# Mutational analysis of a nanobody designed against an AsnC-type protein

The target is an HTH asnC-type domain-containing protein. The site spans a helical surface, which carries both charged and hydrophobic side chains, and a neighbouring β-strand.

Target sequence: MQLDRFDKQILEILTHEDLNLNELSERINLSVSSVHRRIKLLIEANVMTSLKREINYAKLGFKLHILLQVSLSKHDSETFDVFLAEIESIAEVINAYLVTGQSADFIVELVAKDMENYSEILLRRIAKIDNVTALHSSFVIKKYDVFNCHSMLSHI

Starting nanobody (VHH) sequence: ELQLVESGGGLVQAGGSLTVSCAASGFTYPTAAEGWSRQAPGKERELVAAIYKSGSTDYADTVKGRFTISRDNAKNTLYLQMNSLKPEDTAMYYCAKFVFRGYRSSLYWGQGTQVTVSG

The predicted pose of the binder on its target:
Amino acid sequence: MQLDRFDKQILEILTHEDLNLNELSERINLSVSSVHRRIKLLIEANVMTSLKREINYAKLGFKLHILLQVSLSKHDSETFDVFLAEIESIAEVINAYLVTGQSADFIVELVAKDMENYSEILLRRIAKIDNVTALHSSFVIKKYDVFNCHSMLSHI
Amino acid sequence: ELQLVESGGGLVQAGGSLTVSCAASGFTYPTAAEGWSRQAPGKERELVAAIYKSGSTDYADTVKGRFTISRDNAKNTLYLQMNSLKPEDTAMYYCAKFVFRGYRSSLYWGQGTQVTVSG
């Protein structure tokens, strides 16, 4: 992974601001085509993994933010693939993580409107999934944005 | 020692009725929701009925008007009354209980009770 100072500037700006190619070009003092090429290369190298806007689901009425721990009875790749396919079909699921070193196999990040909506999602969609043996929810009270992209990039 | 034990399953003829029950023991946490799911051989599990903390109920389309979920809080027992049973209702019936544990929650299942509808 070989990032020059312009690549680092692009990454630092895009983690804080939603600028188009022209705005980036002016900010960094590079041609629009050079900025576009660098972004394309960052995506191809999987250094930049998302260009999607974050949605503030709480403002849309999704008042619960949940980290769901899922335990499975089998720990082979087929079982994980079946579980993941079912989870991917649930609109309220934001992310899923396969984890190690704990009693859970997955951590699934969800949003829900309220507890009744979440109970319905759990009972109707998740509890039916083959090989699920335990479901434990943690409700996020507050999320802290502690990432310092500039500090991290200065070490590479 | 949290346990959910289903009972009341068995063989019944088409058009008949059956009540399954789920006794809960060791639960000291408030209940957010309870429900019944079923699974037939070779088929996906499906939620059949749920009752929420608000008292509202939810039913699968395939059982609406035929099945009734209810709860006896004094006995800590969940019921599913199944009327006008069809061979398609043949399945293992599982109860589930979703409870609050402070800022956390947990879903528990029973081992199931078999319902077989002949004929």
């Amino acid at each position: 992974m070989q990032l020059d100072r312009f690549d680092k500037q692009i990454l630092e700006i895009l983690t804080h601001e939603d600028l188009n190619l022209n705005e980036l070009s002016e900010r960094i003092n590079l041609s629009v085509s050079s900025v576009h090429r660098r972004i394309k290369l960052l995506i191809e190298a999987n250094v930049m993994t998302s260009l999607k806007r974050e949605i503030n689901y709480a403002k849309l009425g999704f008042k619960l933010h949940i980290l769901l721990q899922v335990s499975l009875s089998k720990h082979d790749s087929e079982t994980f693939d079946v579980f993941l396919a079912e989870i991917e079909s649930i609109a309220e699921v934001i992310n899923a993580y396969l984890v190690t070193g704990q009693s859970a196999d997955f951590i699934v990040e969800l949003v829900a409107k309220d507890m009744e909506n979440y109970s319905e999602i759990l009972l109707r969609r998740i509890a039916k999934i083959d090989n699920v043996t335990a479901l434990h929810s943690s409700f996020v009270i507050k999320k802290y944005d502690v990432f310092n992209c500039h500090s991290m990039l200065s070490h590479i | 020692e949290l346990q959910l034990v289903e009972s009341g399953g068995g063989l019944v003829q088409a058009g008949g009725s059956l009540t399954v029950s789920c006794a809960a023991s060791g639960f000291t946490y408030p209940t957010a929701a309870e429900g019944w799911s079923r699974q037939a051989p070779g088929k996906e599990r499906e939620l059949v009925a749920a009752i929420y903390k608000s008292g509202s109920t939810d039913y699968a389309d395939t059982v609406k008007g035929r099945f009734t979920i209810s709860r006896d809080n004094a006995k800590n027992t969940l019921y599913l009354q199944m009327n006008s049973l069809k061979p398609e209702d043949t399945a293992m019936y599982y109860c589930a209980k979703f409870v609050f544990r402070g800022y956390r929650s947990s879903l528990y299942w029973g081992q199931g009770t078999q319902v077989t509808v002949s004929g």

All structures and binding outcomes here are computational predictions, not assay measurements. Numbering is sequential along each chain and follows no antibody scheme. Target residues are labelled as such, and all others belong to the binder.

## 1. Tyr103 to Phe and Arg104 to Ser

In CDR3, Tyr103 makes a backbone hydrogen bond with target Phe139 and rests against target Ile141, while Arg104 lies along target Ser137 and Ser138. Looking at Phe103 with Ser104, the predicted binding verdict is neutral, and the starting design remains the running best.

Phe103 keeps the packing but not the hydrogen bond, and Ser104 only grazes the strand. Neither the tyrosine hydroxyl nor the arginine charge appears essential.

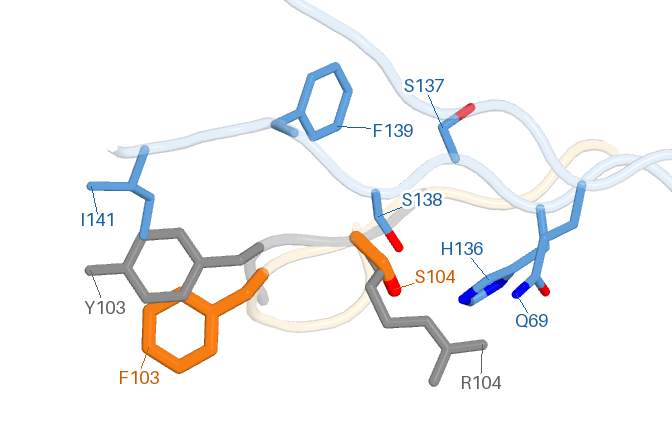
Tyr103 to Phe and Arg104 to Ser near target Ser137, Ser138, Phe139 and Ile141, with old side chains gray, new ones orange and target residues blue. Throughout, dashed lines are the polar contacts of just the one model drawn; the text counts only contacts that most of the models share.

## 2. Glu34 to Leu and Tyr52 to Phe

Glu34 in CDR1 lightly brushes target Leu123, and Tyr52 in CDR2 lies against target Glu116, Ser119 and Glu120. This variant's predicted affinity for the target decreases.

The binder cannot be placed reliably. The tyrosine hydroxyl may suit this polar part of the helix, but either mutation could be responsible.

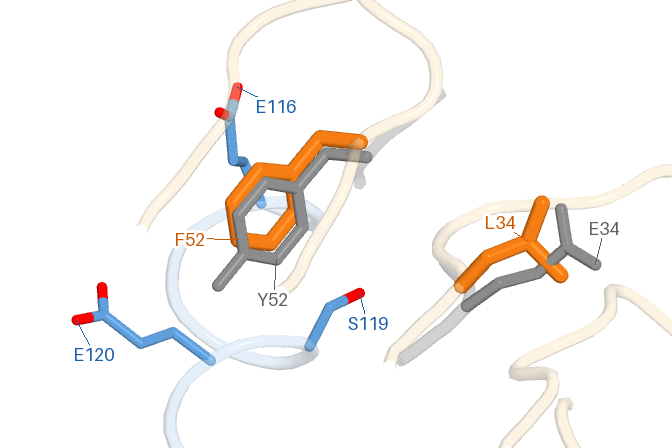
Tyr52 to Phe and Glu34 to Leu, with target Glu116, Ser119 and Glu120.

## 3. Asp58 to Glu and Phe98 to Ser

Asp58 in CDR2 forms a salt bridge with target Arg124, close to the like charge of target Glu120. Phe98 in CDR3 covers target Met115, Tyr118, Ser119 and Leu122. With Glu58 and Ser98, the modelled association seems to hold, and the running best is unchanged.

Glu58 keeps the salt bridge and now touches its acidic neighbour, while Ser98 makes no lasting contact. The phenyl ring seems dispensable, unless Glu58 offsets its loss.

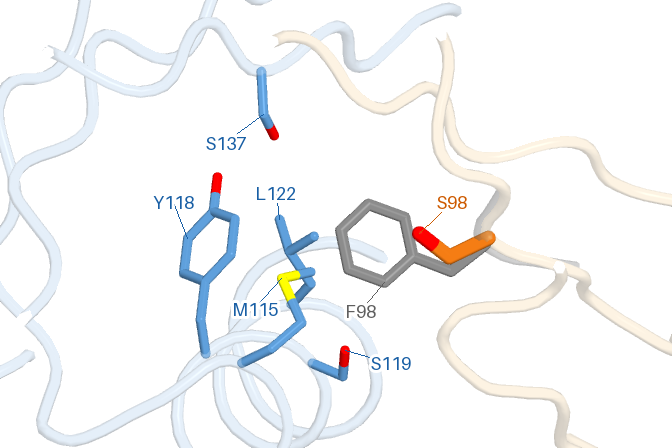
Phe98 to Ser, with target Met115, Tyr118, Ser119 and Leu122.

## 4. Ser56 to Arg

Ser56 in CDR2 hydrogen-bonds to target Glu116. For the Arg56 variant, computed affinity increases relative to the running best, and the mutation is carried forward.

Arg56 forms salt bridges with both target Glu116 and Glu120. These lie one helical turn apart, and a long, positively charged side chain probably helps by spanning the pair.

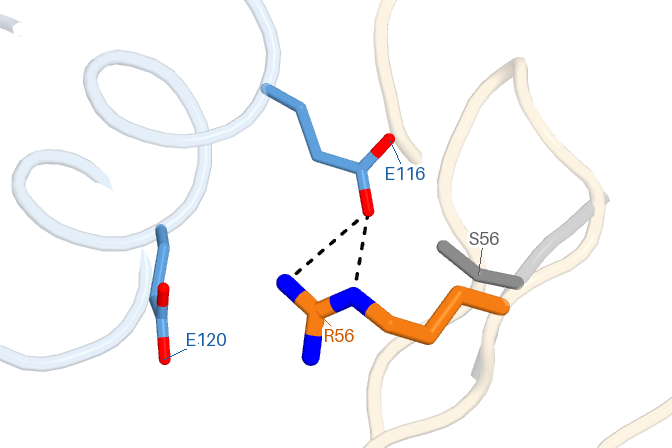
Ser56 to Arg, with target Glu116 and Glu120.

## 5. Ser54 to Arg

Ser54, also in CDR2, donates a hydrogen bond to target Glu116. Looking at Arg54, the predicted binding verdict is unfavorable.

The arginine finds no stable partner, and the hydrogen bond is lost. Opposite charge alone is apparently insufficient, and a short hydroxyl side chain may fit the geometry better.

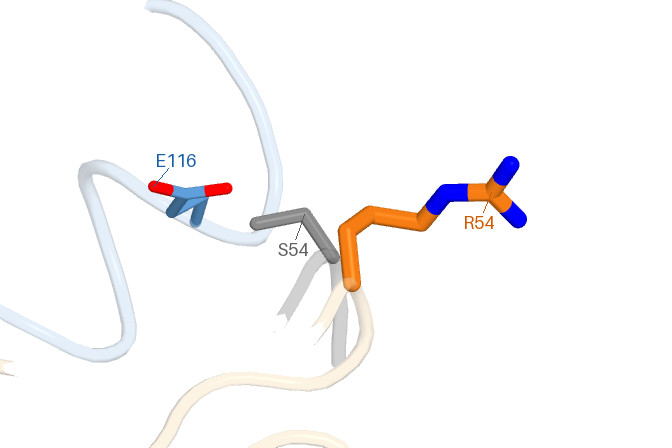
Ser54 to Arg, with target Glu116.

## 6. Tyr52 to Asn and Ser54 to Gly

Both original residues engage target Glu116, and Tyr52 also contacts target Ser119 and Glu120. The double variant's predicted affinity decreases sharply.

No dependable binding arrangement emerges. Removing an aromatic surface and a hydrogen bond together plausibly loosens CDR2 from the helix, though the two effects cannot be separated.

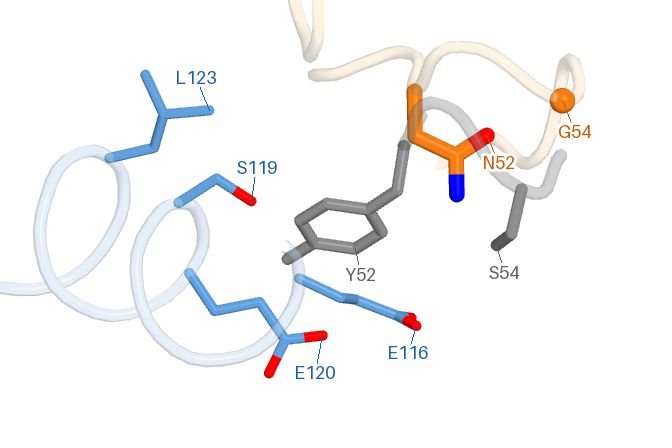
Tyr52 to Asn and Ser54 to Gly, with target Glu116, Ser119, Glu120 and Leu123.

## 7. Tyr52 to Leu and Ser106 to Met

Tyr52 sits on the target helix, while Ser106 in CDR3 hydrogen-bonds to target His136 on the strand. With Leu52 and Met106, the modelled association seems to deteriorate severely.

The new contacts are uncertain. Leucine lacks the flat ring and methionine lacks the hydroxyl, so either part of the interface, or both, may suffer.

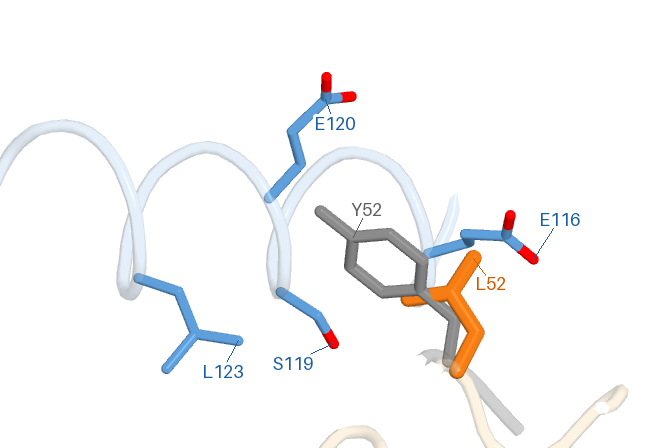
Tyr52 to Leu, overlaid on the earlier design's pose, with target Glu116, Ser119, Glu120 and Leu123.

## 8. Ala33 to Thr and Ser105 to Asn

Ala33 in CDR1 skims target Ser119 and Leu123. Ser105 in CDR3 hydrogen-bonds to target Ser137 through both backbone and side chain, and touches target Phe139. For this variant, computed affinity falls far below that of the running best.

The binder has no well-defined placement. Both replacements are larger and could crowd their surroundings, with Asn105 possibly disturbing the pairing with the strand.

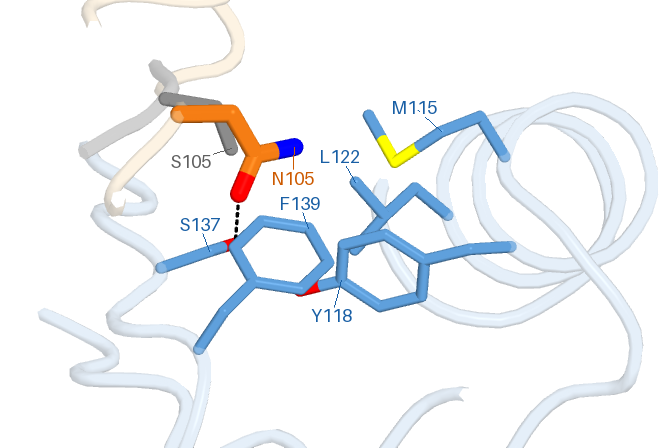
Ser105 to Asn, with target Tyr118, Ser137 and Phe139.

## 9. Ala32 to Arg

Ala32 in CDR1 makes only marginal contact with target Met115 and Ser119. Looking at Arg32, the predicted binding verdict is neutral, and the mutation is not retained.

Arg32 settles against target Met115, and Arg104 gains a hydrogen bond to target Gln69. However, Phe98 and Phe100 leave target Met115, and Ser105 loses its side-chain bond to target Ser137. These gains and losses may cancel.

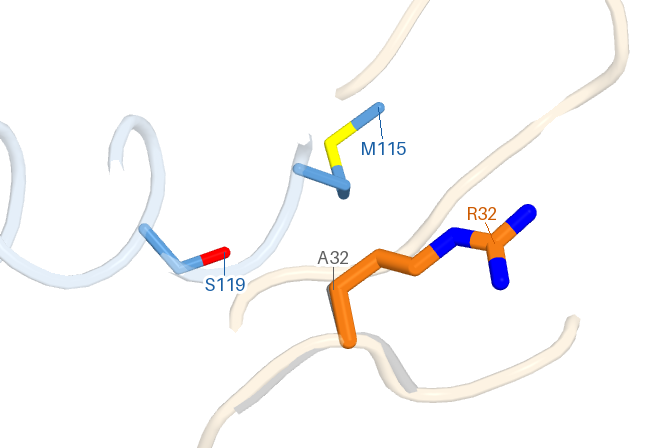
Ala32 to Arg, with target Met115 and Ser119.

## 10. Phe98 to Thr

Phe98 contacts target Met115, Tyr118, Ser119 and Leu122. The Thr98 variant's predicted affinity is maintained, and the running best keeps Phe98.

Threonine scarcely reaches the helix, and Leu107 loses its packing against target Leu123. As candidate 3 also suggests, the phenyl ring seems to contribute less than its broad contact implies.

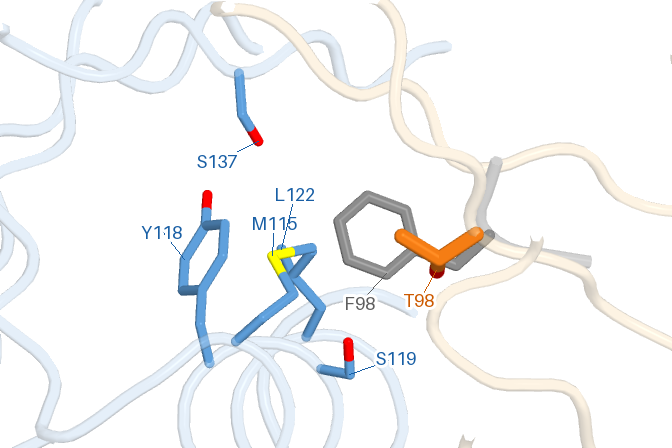
Phe98 to Thr, with target Met115, Tyr118, Ser119 and Leu122.

## 11. Tyr52 to Asn and Arg56 to Tyr

Tyr52 rests against target Glu116, Ser119 and Glu120, and Arg56 pairs with both glutamates. With Asn52 and Tyr56, the modelled association seems to deteriorate greatly.

The complex is too uncertain to assign contacts. CDR2 loses both the ring at position 52 and a positive charge, and a tyrosine at position 56 apparently does not compensate.

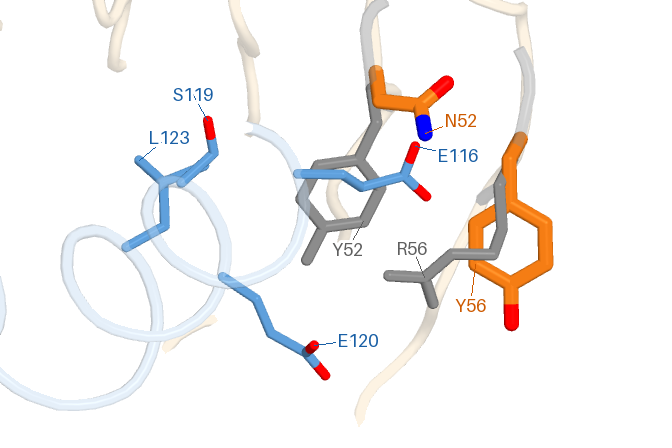
Tyr52 to Asn and Arg56 to Tyr, overlaid on the earlier design's pose, with target Glu116, Ser119 and Glu120.

## 12. Arg56 to Tyr

This candidate changes only Arg56, the salt-bridge partner of target Glu116 and Glu120. For the Tyr56 variant, computed affinity decreases relative to the running best.

Its placement is again unreliable, and loss of the charge pairing is the likely cause of the decline. The drop is smaller than in candidate 11, which suggests that Tyr52 to Asn carries its own cost.

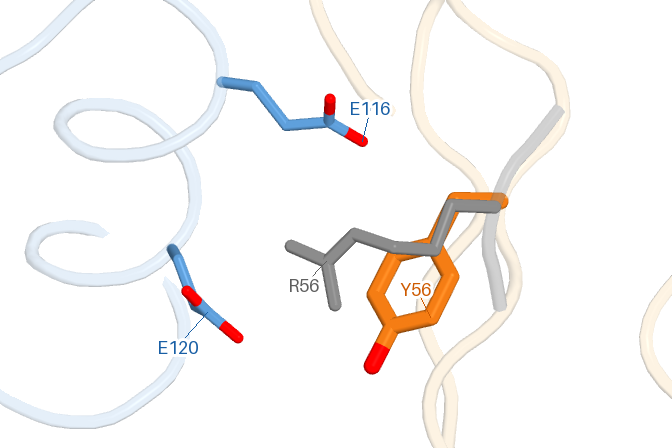
Arg56 to Tyr, with target Glu116 and Glu120.

## 13. Ser54 to Tyr and Leu107 to Trp

Ser54 hydrogen-bonds to target Glu116. Leu107 in CDR3 nestles among target Leu123, Ala127 and Leu135, pairing its backbone with the last. Looking at Tyr54 with Trp107, the predicted binding verdict is strongly unfavorable.

No clear bound geometry results. Tryptophan may overfill the space between helix and strand, while tyrosine may be too long to reproduce the serine's bond.

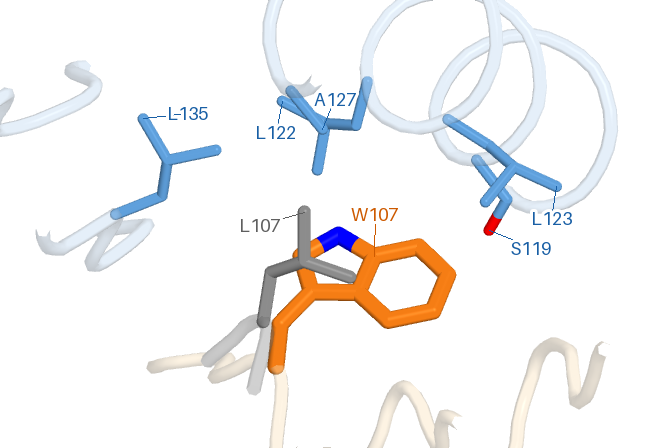
Leu107 to Trp, with target Leu122, Leu123, Ala127 and Leu135.

## 14. Ser54 to Asp and Ser105 to Arg

Ser54 and Ser105 hydrogen-bond to target Glu116 and Ser137, respectively. This variant's predicted affinity for the target decreases steeply.

Its contacts cannot be read with confidence. Asp54 would bring a negative charge near target Glu116, and Arg105 may be too bulky beside the strand. Either could account for the loss.

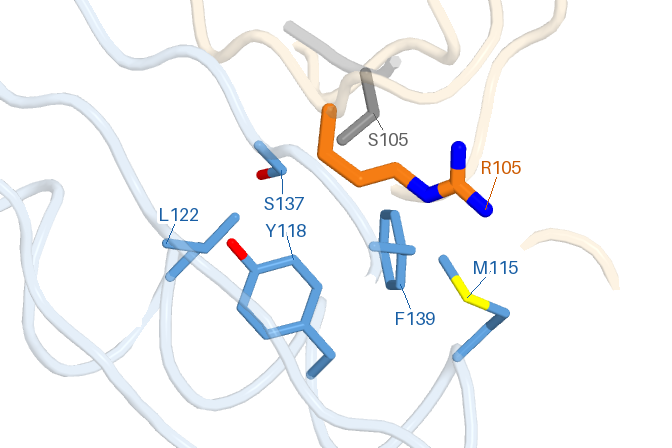
Ser105 to Arg, with target Tyr118, Ser137 and Phe139.

## 15. Ala32 to Leu and Glu34 to Gln

In CDR1, Ala32 only grazes target Met115 and Ser119, as Glu34 does target Leu123. With Leu32 and Gln34, the modelled association seems to improve, and both mutations join the running best.

Leu32 takes over contact with target Met115 from Phe98 and Phe100, and Phe100 now meets target Phe139. Gln34 still makes little contact. Leucine may suit the nonpolar methionine, although Arg32 reaches it without benefit. Removing a negative charge at position 34 may also help, so neither mutation can take sole credit.

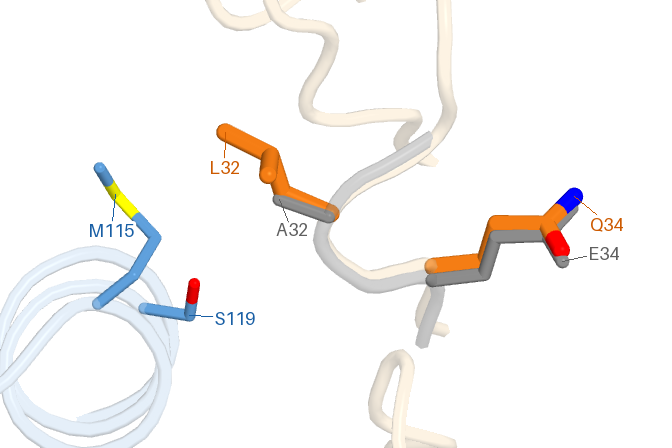
Ala32 to Leu and Glu34 to Gln, with target Met115 and Ser119.

## 16. Phe98 to His

Phe98 now lies against target Tyr118, Ser119 and Leu122. For the His98 variant, computed affinity increases relative to the running best, and the mutation is kept.

His98 preserves these contacts and adds a hydrogen bond to target Ser119. Phe100 regains target Met115, while Leu107 loses its packing against target Leu123. Histidine probably benefits from combining reach with polarity, whereas phenylalanine offers only reach and serine and threonine only polarity.

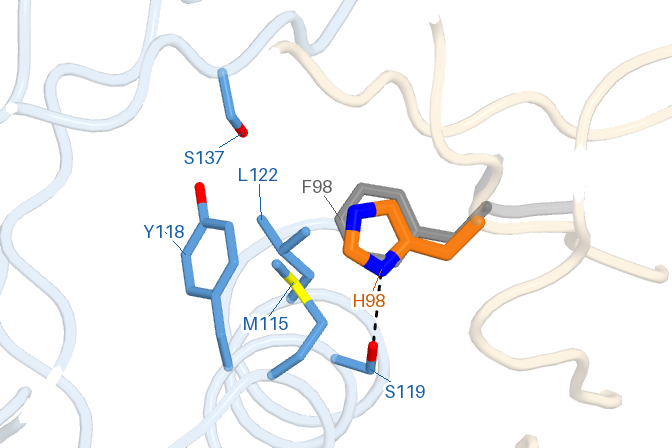
Phe98 to His, with target Tyr118, Ser119 and Leu122.

## 17. Ala50 to Thr and Tyr52 to Asp

In CDR2, Ala50 brushes target Leu123, and Tyr52 covers target Glu116, Ser119 and Glu120. Looking at Thr50 with Asp52, the predicted binding verdict is strongly unfavorable.

Thr50 makes only slight contact, and Asp52 sits near the like charge of target Glu116. The Ser54 hydrogen bond and the Arg56 salt bridges disappear, although Leu107 gains packing against target Leu122 and Leu123. Repulsion and loss of the ring probably dislodge CDR2, but a contribution from Thr50 cannot be excluded.

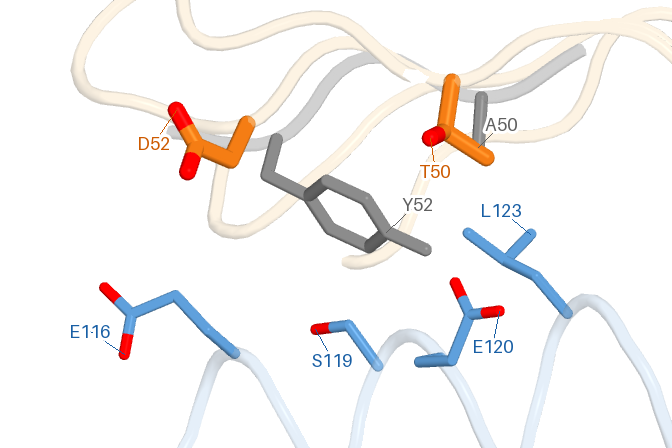
Tyr52 to Asp and Ala50 to Thr, with target Glu116, Ser119, Glu120 and Leu123.

## The best design and what the target favors

Candidate 16 is the best overall, combining Ala32 to Leu, Glu34 to Gln, Ser56 to Arg and Phe98 to His. Its predicted binding is far better than that of the starting design, and its interface is modelled with moderate confidence.

Final sequence: ELQLVESGGGLVQAGGSLTVSCAASGFTYPTLAQGWSRQAPGKERELVAAIYKSGRTDYADTVKGRFTISRDNAKNTLYLQMNSLKPEDTAMYYCAKHVFRGYRSSLYWGQGTQVTVSG

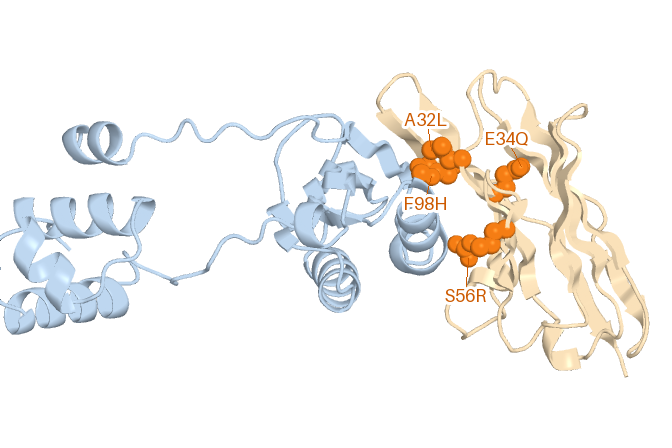
The whole final complex, with the target pale blue, the binder pale orange and side chains that differ from the start as orange spheres.

At the acidic patch formed by target Glu116 and Glu120, the predictions favor a long cation at binder position 56, a small hydrogen-bond donor at 54 and tyrosine at 52. Every candidate lacking Tyr52 fares worse, although each also carries a second mutation. Nearby on the helix, they favor a polar ring at 98 that can reach target Ser119, along with leucine at 32 and glutamine at 34 as a pair.

Along the strand, Ser105 and Leu107 pair their backbones with target Ser137 and Leu135, and Ser106 bonds to target His136. Framework residues, none of them varied here, complete the modelled interface: Trp109 lies against target Val132, Thr133 and Leu135, Leu47 against target Leu123 and Arg124, and Glu44 and Arg45 beside target Lys128. An acid at CDR2 position 58 pairs with target Arg124, while positions 103 and 104 appear tolerant.

The predictions disfavor arginine at 54 and loss of the positive charge at 56. On the less direct evidence of paired mutations, they also argue against acidic side chains at 52 or 54 and added bulk at 105 to 107, where two serines and a leucine are preferred.